# Side-chain requirements of a nanobody against coenzyme PQQ synthesis protein D

A surface that mixes hydrocarbon with charge poses a chemical problem: a binder must bury greasy side chains without leaving polar groups short of partners. The site on coenzyme PQQ synthesis protein D from Desulfovibrionaceae is such a surface, built from helices, strands and a loop. All structures and binding outcomes here are computed, with no experimental measurements behind them.

Target sequence: MKLFKKKTKIAAPADRHAALAFVPVIPEGIRQSHETGGCVRLHYAAAPGRLAALVRGAAPVPRTLELDELGTAVWMLIDGRRPVSGIAQALAQRYKLHQSEAELSVSAFLRQLGRRGLIVLREP

Starting nanobody (VHH): QVQLQESGGGLVQAGGSLRLSCAASGSTSGIWIYTWYRQAPGKQREWVATMIDGIGKEYASSVEGRFTLSRDNAKNTVYLQMNSLKPEDTAVYYCNLRIGGRDYWGQGTQVTVSS

The predicted pose of the binder on its target:
């Protein structure tokens, strides 16, 4: 499929600081709800496995991701304007973490969301 | 190398409960992603639930509200509490653990729900 987009970063220098400048964006159509504890549930559709999609023409499979407290805090900081480094800074201040620890945790979290189609990363 | 041992399967009547365990042996660190799959006779393997360390849990719609993931960090063990079991939950349940791009699989545990 020639319209299929690569997940490889377009600006691919080995500079870790360049990766922190990307801005996470929540795609339109992502549905979310809140549990009675304030934690967020994200409703999305997972693509079928590659072979299953080709063989059976399967519809996407509905899934719900129940974020824990930390995951919810990161999610609520995704505003389409704030870069990864800014999200990490806010989290570091809130939970009294070293900036580098927050950057690693936020980056890992965003990667998991990206794999699920719950965010995309936009170049600054 | 990490090895996984599933346990807790068995025969139970509809409406009953079972708790499956996925115990990891070995000393490993990093982000652990535990996934339960199940496979009934004559059917394709089906994703059931995933626990992502430090992020959250996700469930297939067919088990949401009935199945619950939990973890005992001291024992490197993830549990799948299965309540309100139905005959259609009958399957061999497999645990997968993904660490650093590597996958580890258990041998599976049989769950049979009689009507």
């Amino acid at each position: 499929m020639k319209l299929f987009k690569k997940k490889t970063k377009i600006a691919a220098p080995a500079d870790r600081h360049a990766a922190l400048a990307f801005v996470p964006v929540i795609p339109e159509g992502i549905r979310q709800s809140h549990e009675t504890g304030g934690c967020v549930r994200l409703h999305y559709a997972a693509a079928p496995g590659r072979l299953a999609a080709l063989v059976r023409g399967a519809a996407p499979v509905p899934r719900t991701l129940e974020l824990d407290e930390l995951g919810t805090a990161v999610w609520m900081l995704i505003d389409g304007r704030r870069p990864v480094s800014g999200i990490a800074q806010a989290l570091a201040q809130r939970y009294k973490l070293h900036q580098s620890e927050a950057e690693l945790s936020v980056s890992a979290f965003l990667r998991q969301l990206g794999r699920r189609g719950l965010i995309v990363l936009r170049e600054p | 190398q990490v090895q996984l041992q599933e346990s807790g399967g068995g025969l139970v009547q509809a409406g009953g409960s079972l708790r499956l365990s996925c115990a990891a042996s070995g000393s490993t660190s990093g982000i652990w992603i535990y996934t339960w799959y199940r496979q009934a006779p004559g059917k394709q393997r089906e994703w059931v639930a995933t626990m992502i360390d430090g992020i959250g849990k996700e469930y297939a719609s067919s088990v949401e509200g009935r199945f619950t993931l939990s973890r005992d960090n001291a024992k490197n063990t993830v549990y799948l509490q299965m309540n309100s079991l139905k005959p259609e939950d009958t399957a061999v349940y497999y645990c997968n653990l993904r660490i650093g791009g590597r996958d580890y699989w258990g041998q599976g545990t049989q769950v049979t729900v009689s009507s």

Numbering is sequential along each chain and follows no antibody scheme. Every substitution is in the binder, and each design is made from and compared with the baseline, the best design up to that point.

The starting binder engages mainly through CDR2. The backbones of its Ile55 and Lys57 hydrogen-bond to those of target Asp68 and Glu66, respectively, while its Glu58 pairs with target Arg116.

## The CDR2 loop and neighbouring CDR1

The combination of G54F and G56I in CDR2 is likely a major setback. Both glycines lie lightly against the target, Gly54 by its Asp68 and Leu70, and Gly56 along its Leu65 to Asp68. The variant has no reliable pose. Crowding is a plausible cause, particularly from branched isoleucine so near the paired backbones, although the two substitutions are not separated. Neither is kept.

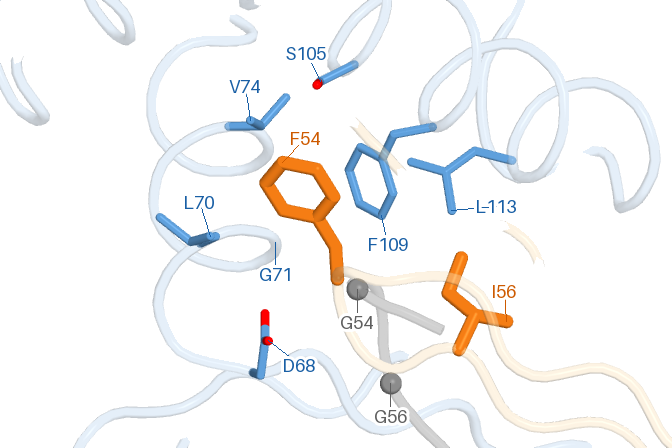
G54F and G56I near target Asp68, Leu70 and Phe109, with old side chains gray, new ones orange and target residues blue. These views use one predicted model apiece and draw its polar contacts as dashes; the text goes by what most predictions agree on, which may be fewer bonds.

With I31G in CDR1 and D53E in CDR2, affinity is estimated to be higher than that of the baseline. Gly31 gives up the packing of Ile31 against target Ala108, and neither acid at position 53 makes a lasting contact. The contacts do not explain the gain. Both substitutions enter the baseline.

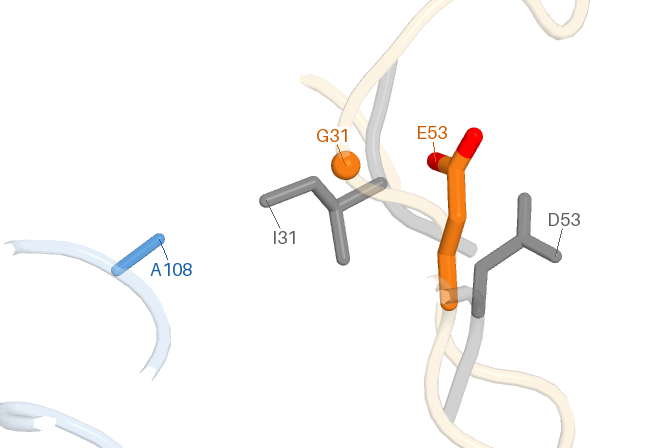
I31G and D53E, shown with target Ala108.

Applied to this binder, I55S with K57D is predicted to be highly detrimental. In the baseline, Ile55 rests against target Leu65, Phe109 and Gln112, and both positions form backbone hydrogen bonds. The variant cannot be placed with confidence. Serine offers little nonpolar surface, and aspartate would bring negative charge toward target Glu66 and Asp68, so either could be responsible. The baseline stands.

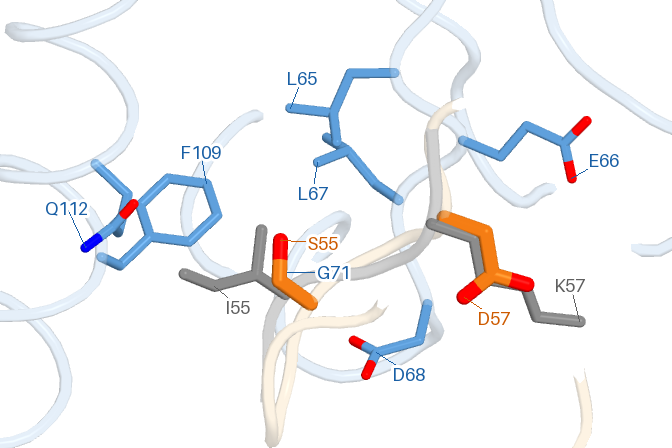
I55S and K57D in a superposition with target Leu65, Glu66, Asp68 and Phe109.

For I55F with K57R, modelled binding improves greatly. The pose shifts but retains the backbone pairing. Phe55 lies among target Leu70, Gly71, Val74, Ser105, Val106 and Phe109, a largely nonpolar pocket that appears well suited to a broad aromatic ring. Arg57 adds a salt bridge to target Asp68.

Binder Ile33 now packs against target Gln112, and binder Ile52 against target Leu65 and Phe109. Binder Glu58 loses its packing on target Arg116, and framework Glu64 its salt bridge to target Arg41. The two substitutions are carried forward together.

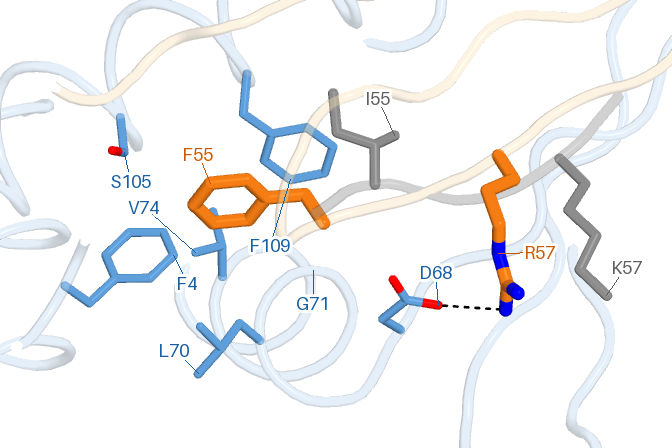
I55F and K57R with target Asp68, Leu70, Val74 and Phe109.

## Positions around the helical face

The form carrying S27G in CDR1 and G54L in CDR2 is expected to grip the target about as tightly as the baseline. Position 27 has no persistent contact before or after. Leu54 packs against target Leu70, which glycine only grazes, and binder Ser29 meets target Glu101. Position 54 appears to have room for a side chain, but the added contacts bring no evident benefit and the pair is not adopted.

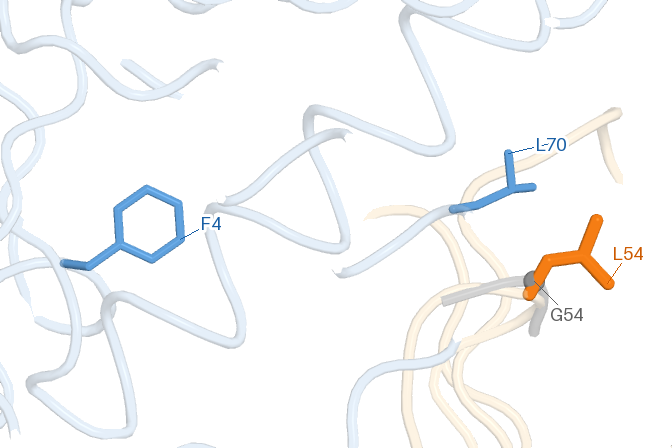
G54L beside target Phe4 and Leu70.

The E53D, R57K variant is predicted to keep roughly the baseline's affinity. Position 53 remains without a regular partner. Lys57 preserves the backbone hydrogen bond to target Glu66 but lacks the salt bridge to target Asp68. That bridge therefore seems dispensable, at least while the residue stays long and positive. The baseline retains Glu53 and Arg57.

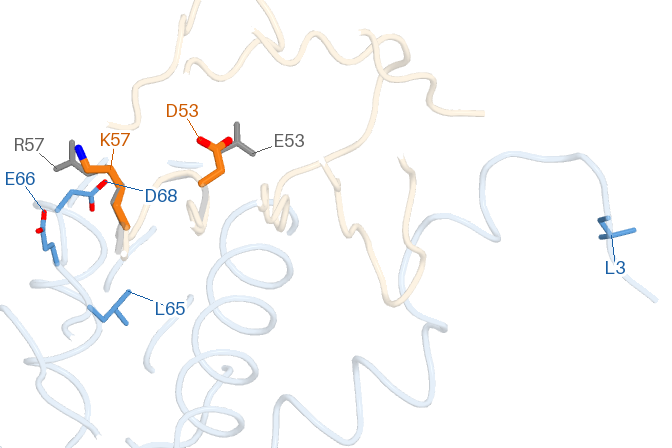
R57K and E53D, shown with target Leu65, Glu66 and Asp68.

Pairing I33Q in CDR1 with G54R is likely to make little difference. Gln33 only brushes target Gln112 and Arg116, whereas isoleucine packs against Gln112. Arg54 leans on target Leu70, and binder Glu53 gains a hydrogen bond to target Ser105. Binder Ile52 loses target Leu65 and Phe109, and binder Phe55 loses target Val106. These gains and losses may cancel, and the baseline is unchanged.

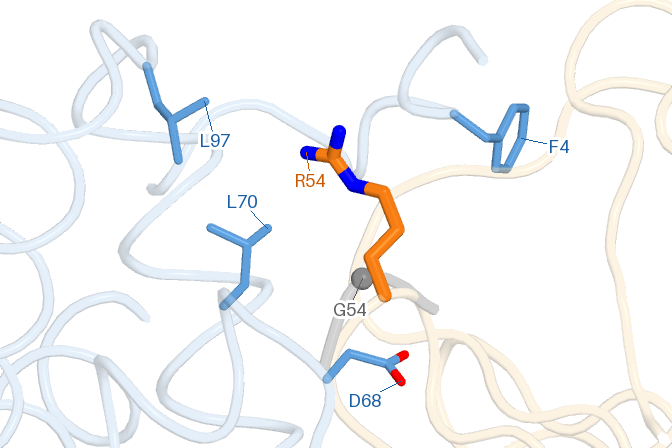
G54R with target Phe4, Asp68, Leu70 and Leu97.

The affinity of the variant with G30E in CDR1 and Y59T in CDR2 is estimated to be lower than the baseline's. Glu30 packs against target Leu104, but introduces an acid where glycine skims target Glu101. Thr59 loses the tyrosine's faint contact with target Glu66, and binder Ile52 parts from target Leu65. Repulsion at position 30 or poorer packing may outweigh the removal of a like-charge approach between binder Glu64 and target Glu66. Both substitutions are dropped.

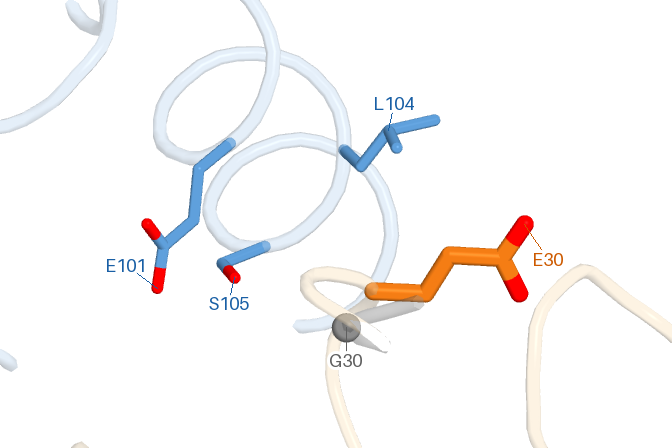
G30E beside target Glu101, Leu104 and Ser105.

## The pocket and the strand edge

Introducing I52P and R57L into CDR2 is predicted to be severely detrimental to binding. Baseline Ile52 covers target Leu65, Phe109 and Gln112, while Arg57 bonds to target Glu66 and Asp68. No dependable pose emerges for the variant. Proline may distort the loop, and leucine offers no charge to the acidic edge of the site. The baseline is retained.

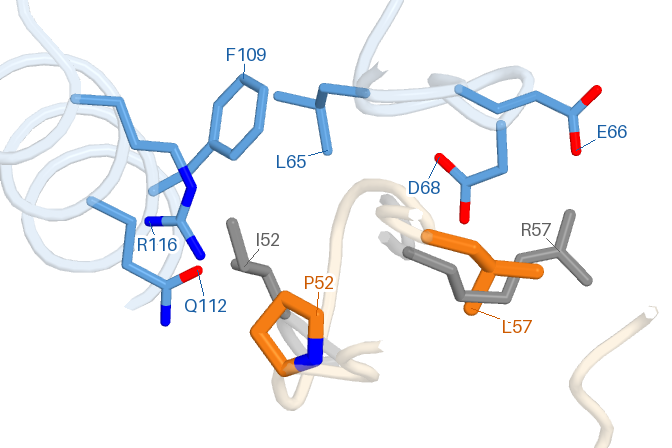
R57L and I52P with target Leu65, Glu66, Asp68 and Phe109.

With F55D and R57K, computed binding deteriorates sharply. The binder adopts another pose, in which Asp55 and Lys57 merely graze target Arg82 and Met76, respectively. Their pocket contacts and backbone pairing are gone. Since Lys57 is tolerated alongside E53D, Asp55 is the likelier cause, as burying a carboxylate among nonpolar side chains is costly. Neither substitution is kept.

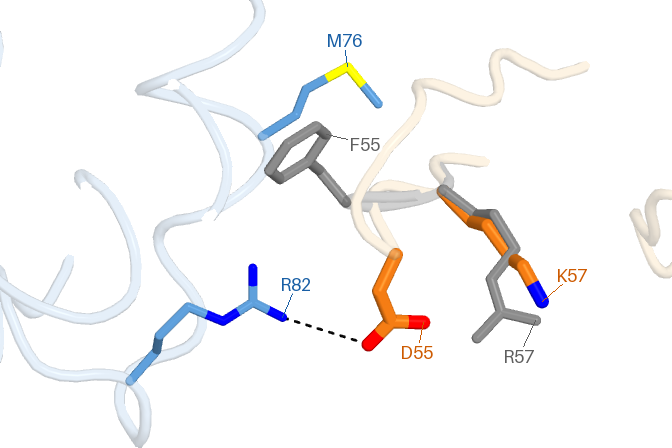
F55D and R57K with target Met76 and Arg82, the two binders superimposed.

The G54D, G56A form is expected to grip the target more tightly. Asp54, like glycine, makes only glancing contact with target Asp68 and Leu70. The methyl group of Ala56 packs against target Leu65, Leu67 and Phe109, suggesting a small hollow that could accept alanine yet be crowded by the isoleucine tried earlier.

Binder Glu53 also packs against and hydrogen-bonds to target Ser105. Binder Ile52 loses target Leu65, and a like-charge approach between binder Arg98 and target Arg115 disappears. Ala56 offers the more direct explanation, though it is not tested alone. This pair joins the baseline.

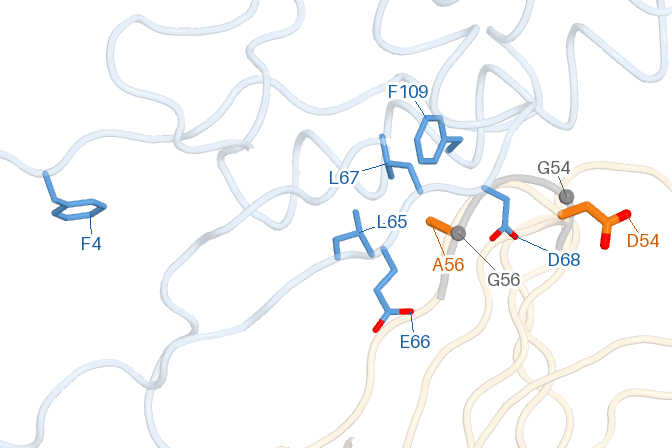
G56A and G54D with target Leu65, Leu67, Asp68 and Phe109.

The A56G, R57I variant is predicted to lose much of its affinity. It removes the methyl group that meets target Leu65, Leu67 and Phe109, along with the charge that pairs with target Asp68, and its placement is uncertain. Earlier baselines hold their pose with Gly56, so suspicion falls mainly on nonpolar Ile57 beside the target's acids. The baseline stays as it is.

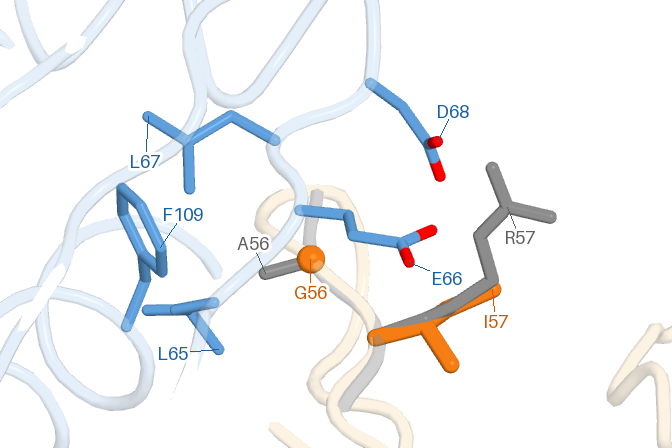
A56G and R57I in a superposition with target Leu65, Glu66, Leu67, Asp68 and Phe109.

I33M together with R57G is likely a large step backward. In a different pose, Met33 lies against target Gly38, Glu69 and Thr72 instead of Gln112. Gly57 is left with a passing contact to target Met76 in place of the bonds to Glu66 and Asp68. Glycine removes the positive charge and may loosen the paired backbone, although methionine could also contribute. The pair is set aside.

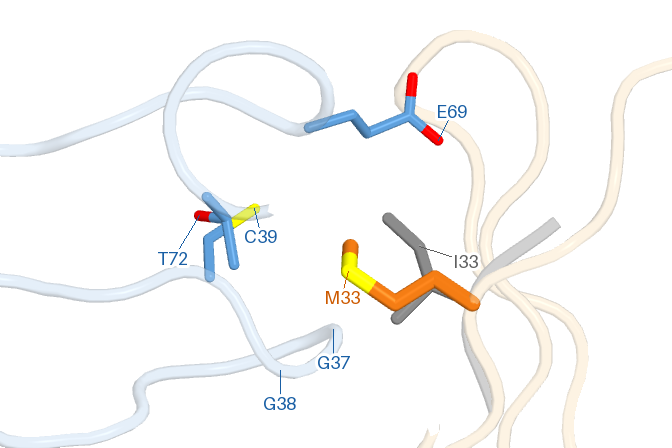
I33M with target Gly38, Glu69 and Thr72, the two binders superimposed.

## Contacts along the target strands

For E58G with Y59F in CDR2, affinity is estimated to be far below the baseline's. Glu58 hydrogen-bonds to target Tyr44, packs against Leu65 and forms a salt bridge with Arg116, whereas Tyr59 only skirts target Glu66. The variant settles into no trustworthy pose. Losing the glutamate seems more consequential than losing the tyrosine hydroxyl, and the baseline keeps both.

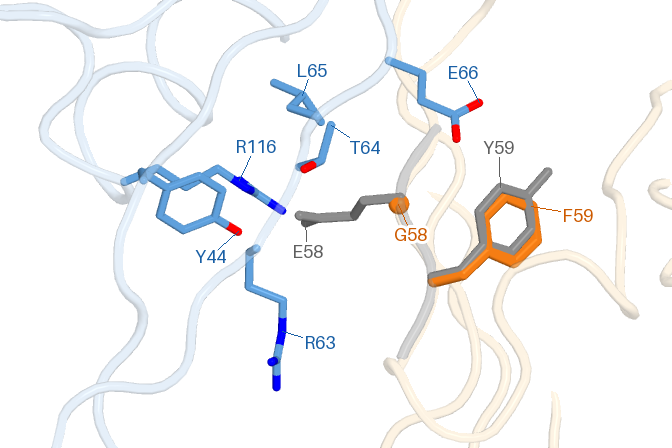
E58G and Y59F with target Tyr44, Leu65, Glu66 and Arg116.

In this binder, G31S with E58S is predicted to be strongly detrimental. The pose changes, taking position 31 from the fringe of target Leu104, Ser105 and Ala108 to that of Arg94 and Tyr95. Ser58 hydrogen-bonds to target Gln32 and rests on Met76. Serine probably lacks the reach and charge to hold target Tyr44 and Arg116, consistent with the glycine result, though position 31 also changes. Neither substitution is adopted.

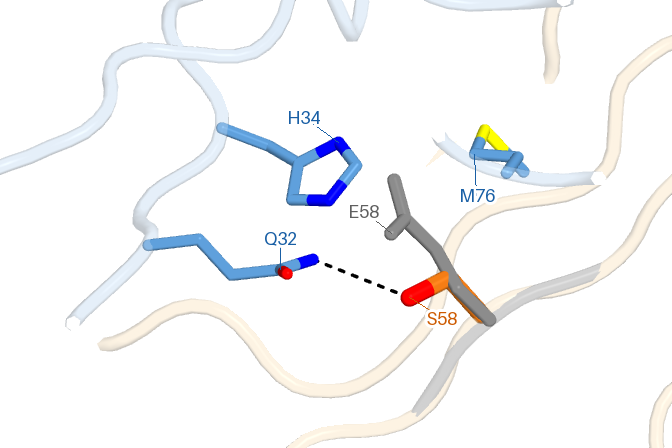
E58S with target Gln32, His34 and Met76, the two binders superimposed.

On returning to the starting residues through F55I and R57K, predicted binding weakens. Both backbone hydrogen bonds persist, but the salt bridge to target Asp68 is lost. Ile55 still meets target Leu70, Gly71 and Phe109, while missing Val74, Leu91, Ser105 and Val106, which phenylalanine reaches in this baseline. Given the earlier tolerance of Lys57, the less completely filled pocket is the probable cause. The baseline is retained.

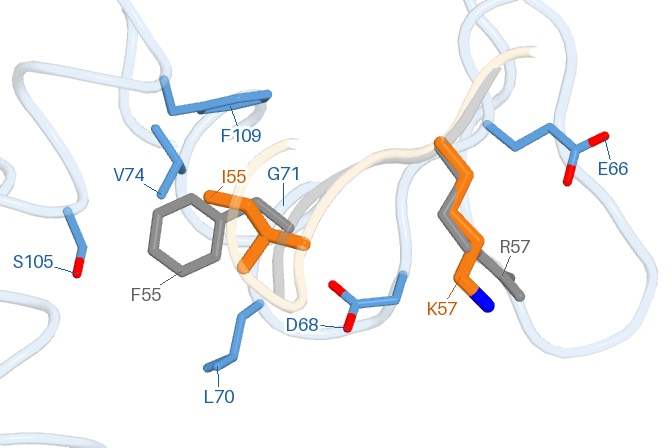
F55I and R57K with target Glu66, Asp68, Leu70, Val74 and Phe109.

## The complete interface

The best design overall carries I31G, D53E, G54D, I55F, G56A and K57R. Its interface is modelled with confidence, and it is predicted to bind far better than the starting nanobody.

Final sequence: QVQLQESGGGLVQAGGSLRLSCAASGSTSGGWIYTWYRQAPGKQREWVATMIEDFAREYASSVEGRFTLSRDNAKNTVYLQMNSLKPEDTAVYYCNLRIGGRDYWGQGTQVTVSS

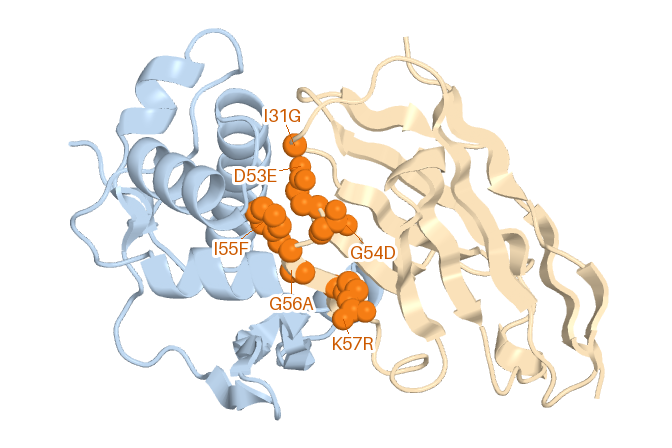
The final complex, with the target pale blue, the binder pale orange and side chains that differ from the start as orange spheres.

The predictions favor an interface carried by binder positions 55 to 58, with backbone hydrogen bonds to target Glu66 and Asp68. They favor phenylalanine at 55 for the nonpolar pocket, small alanine at 56 against target Leu65, Leu67 and Phe109, arginine or lysine at 57 beside the acids, and glutamate at 58 to reach target Tyr44 and Arg116. Binder Ile52 supplies supporting packing, while positions 53 and 54 appear more permissive.

The predictions disfavor small polar or acidic residues at 55, branched bulk at 56, loss of the positive side chain at 57 and truncation at 58. Proline at 52 and an acid at 30 also warrant caution. Each of these preferences is inferred from paired substitutions, and together they suggest that this target rewards a close fit within CDR2 more than extra contacts at its margins.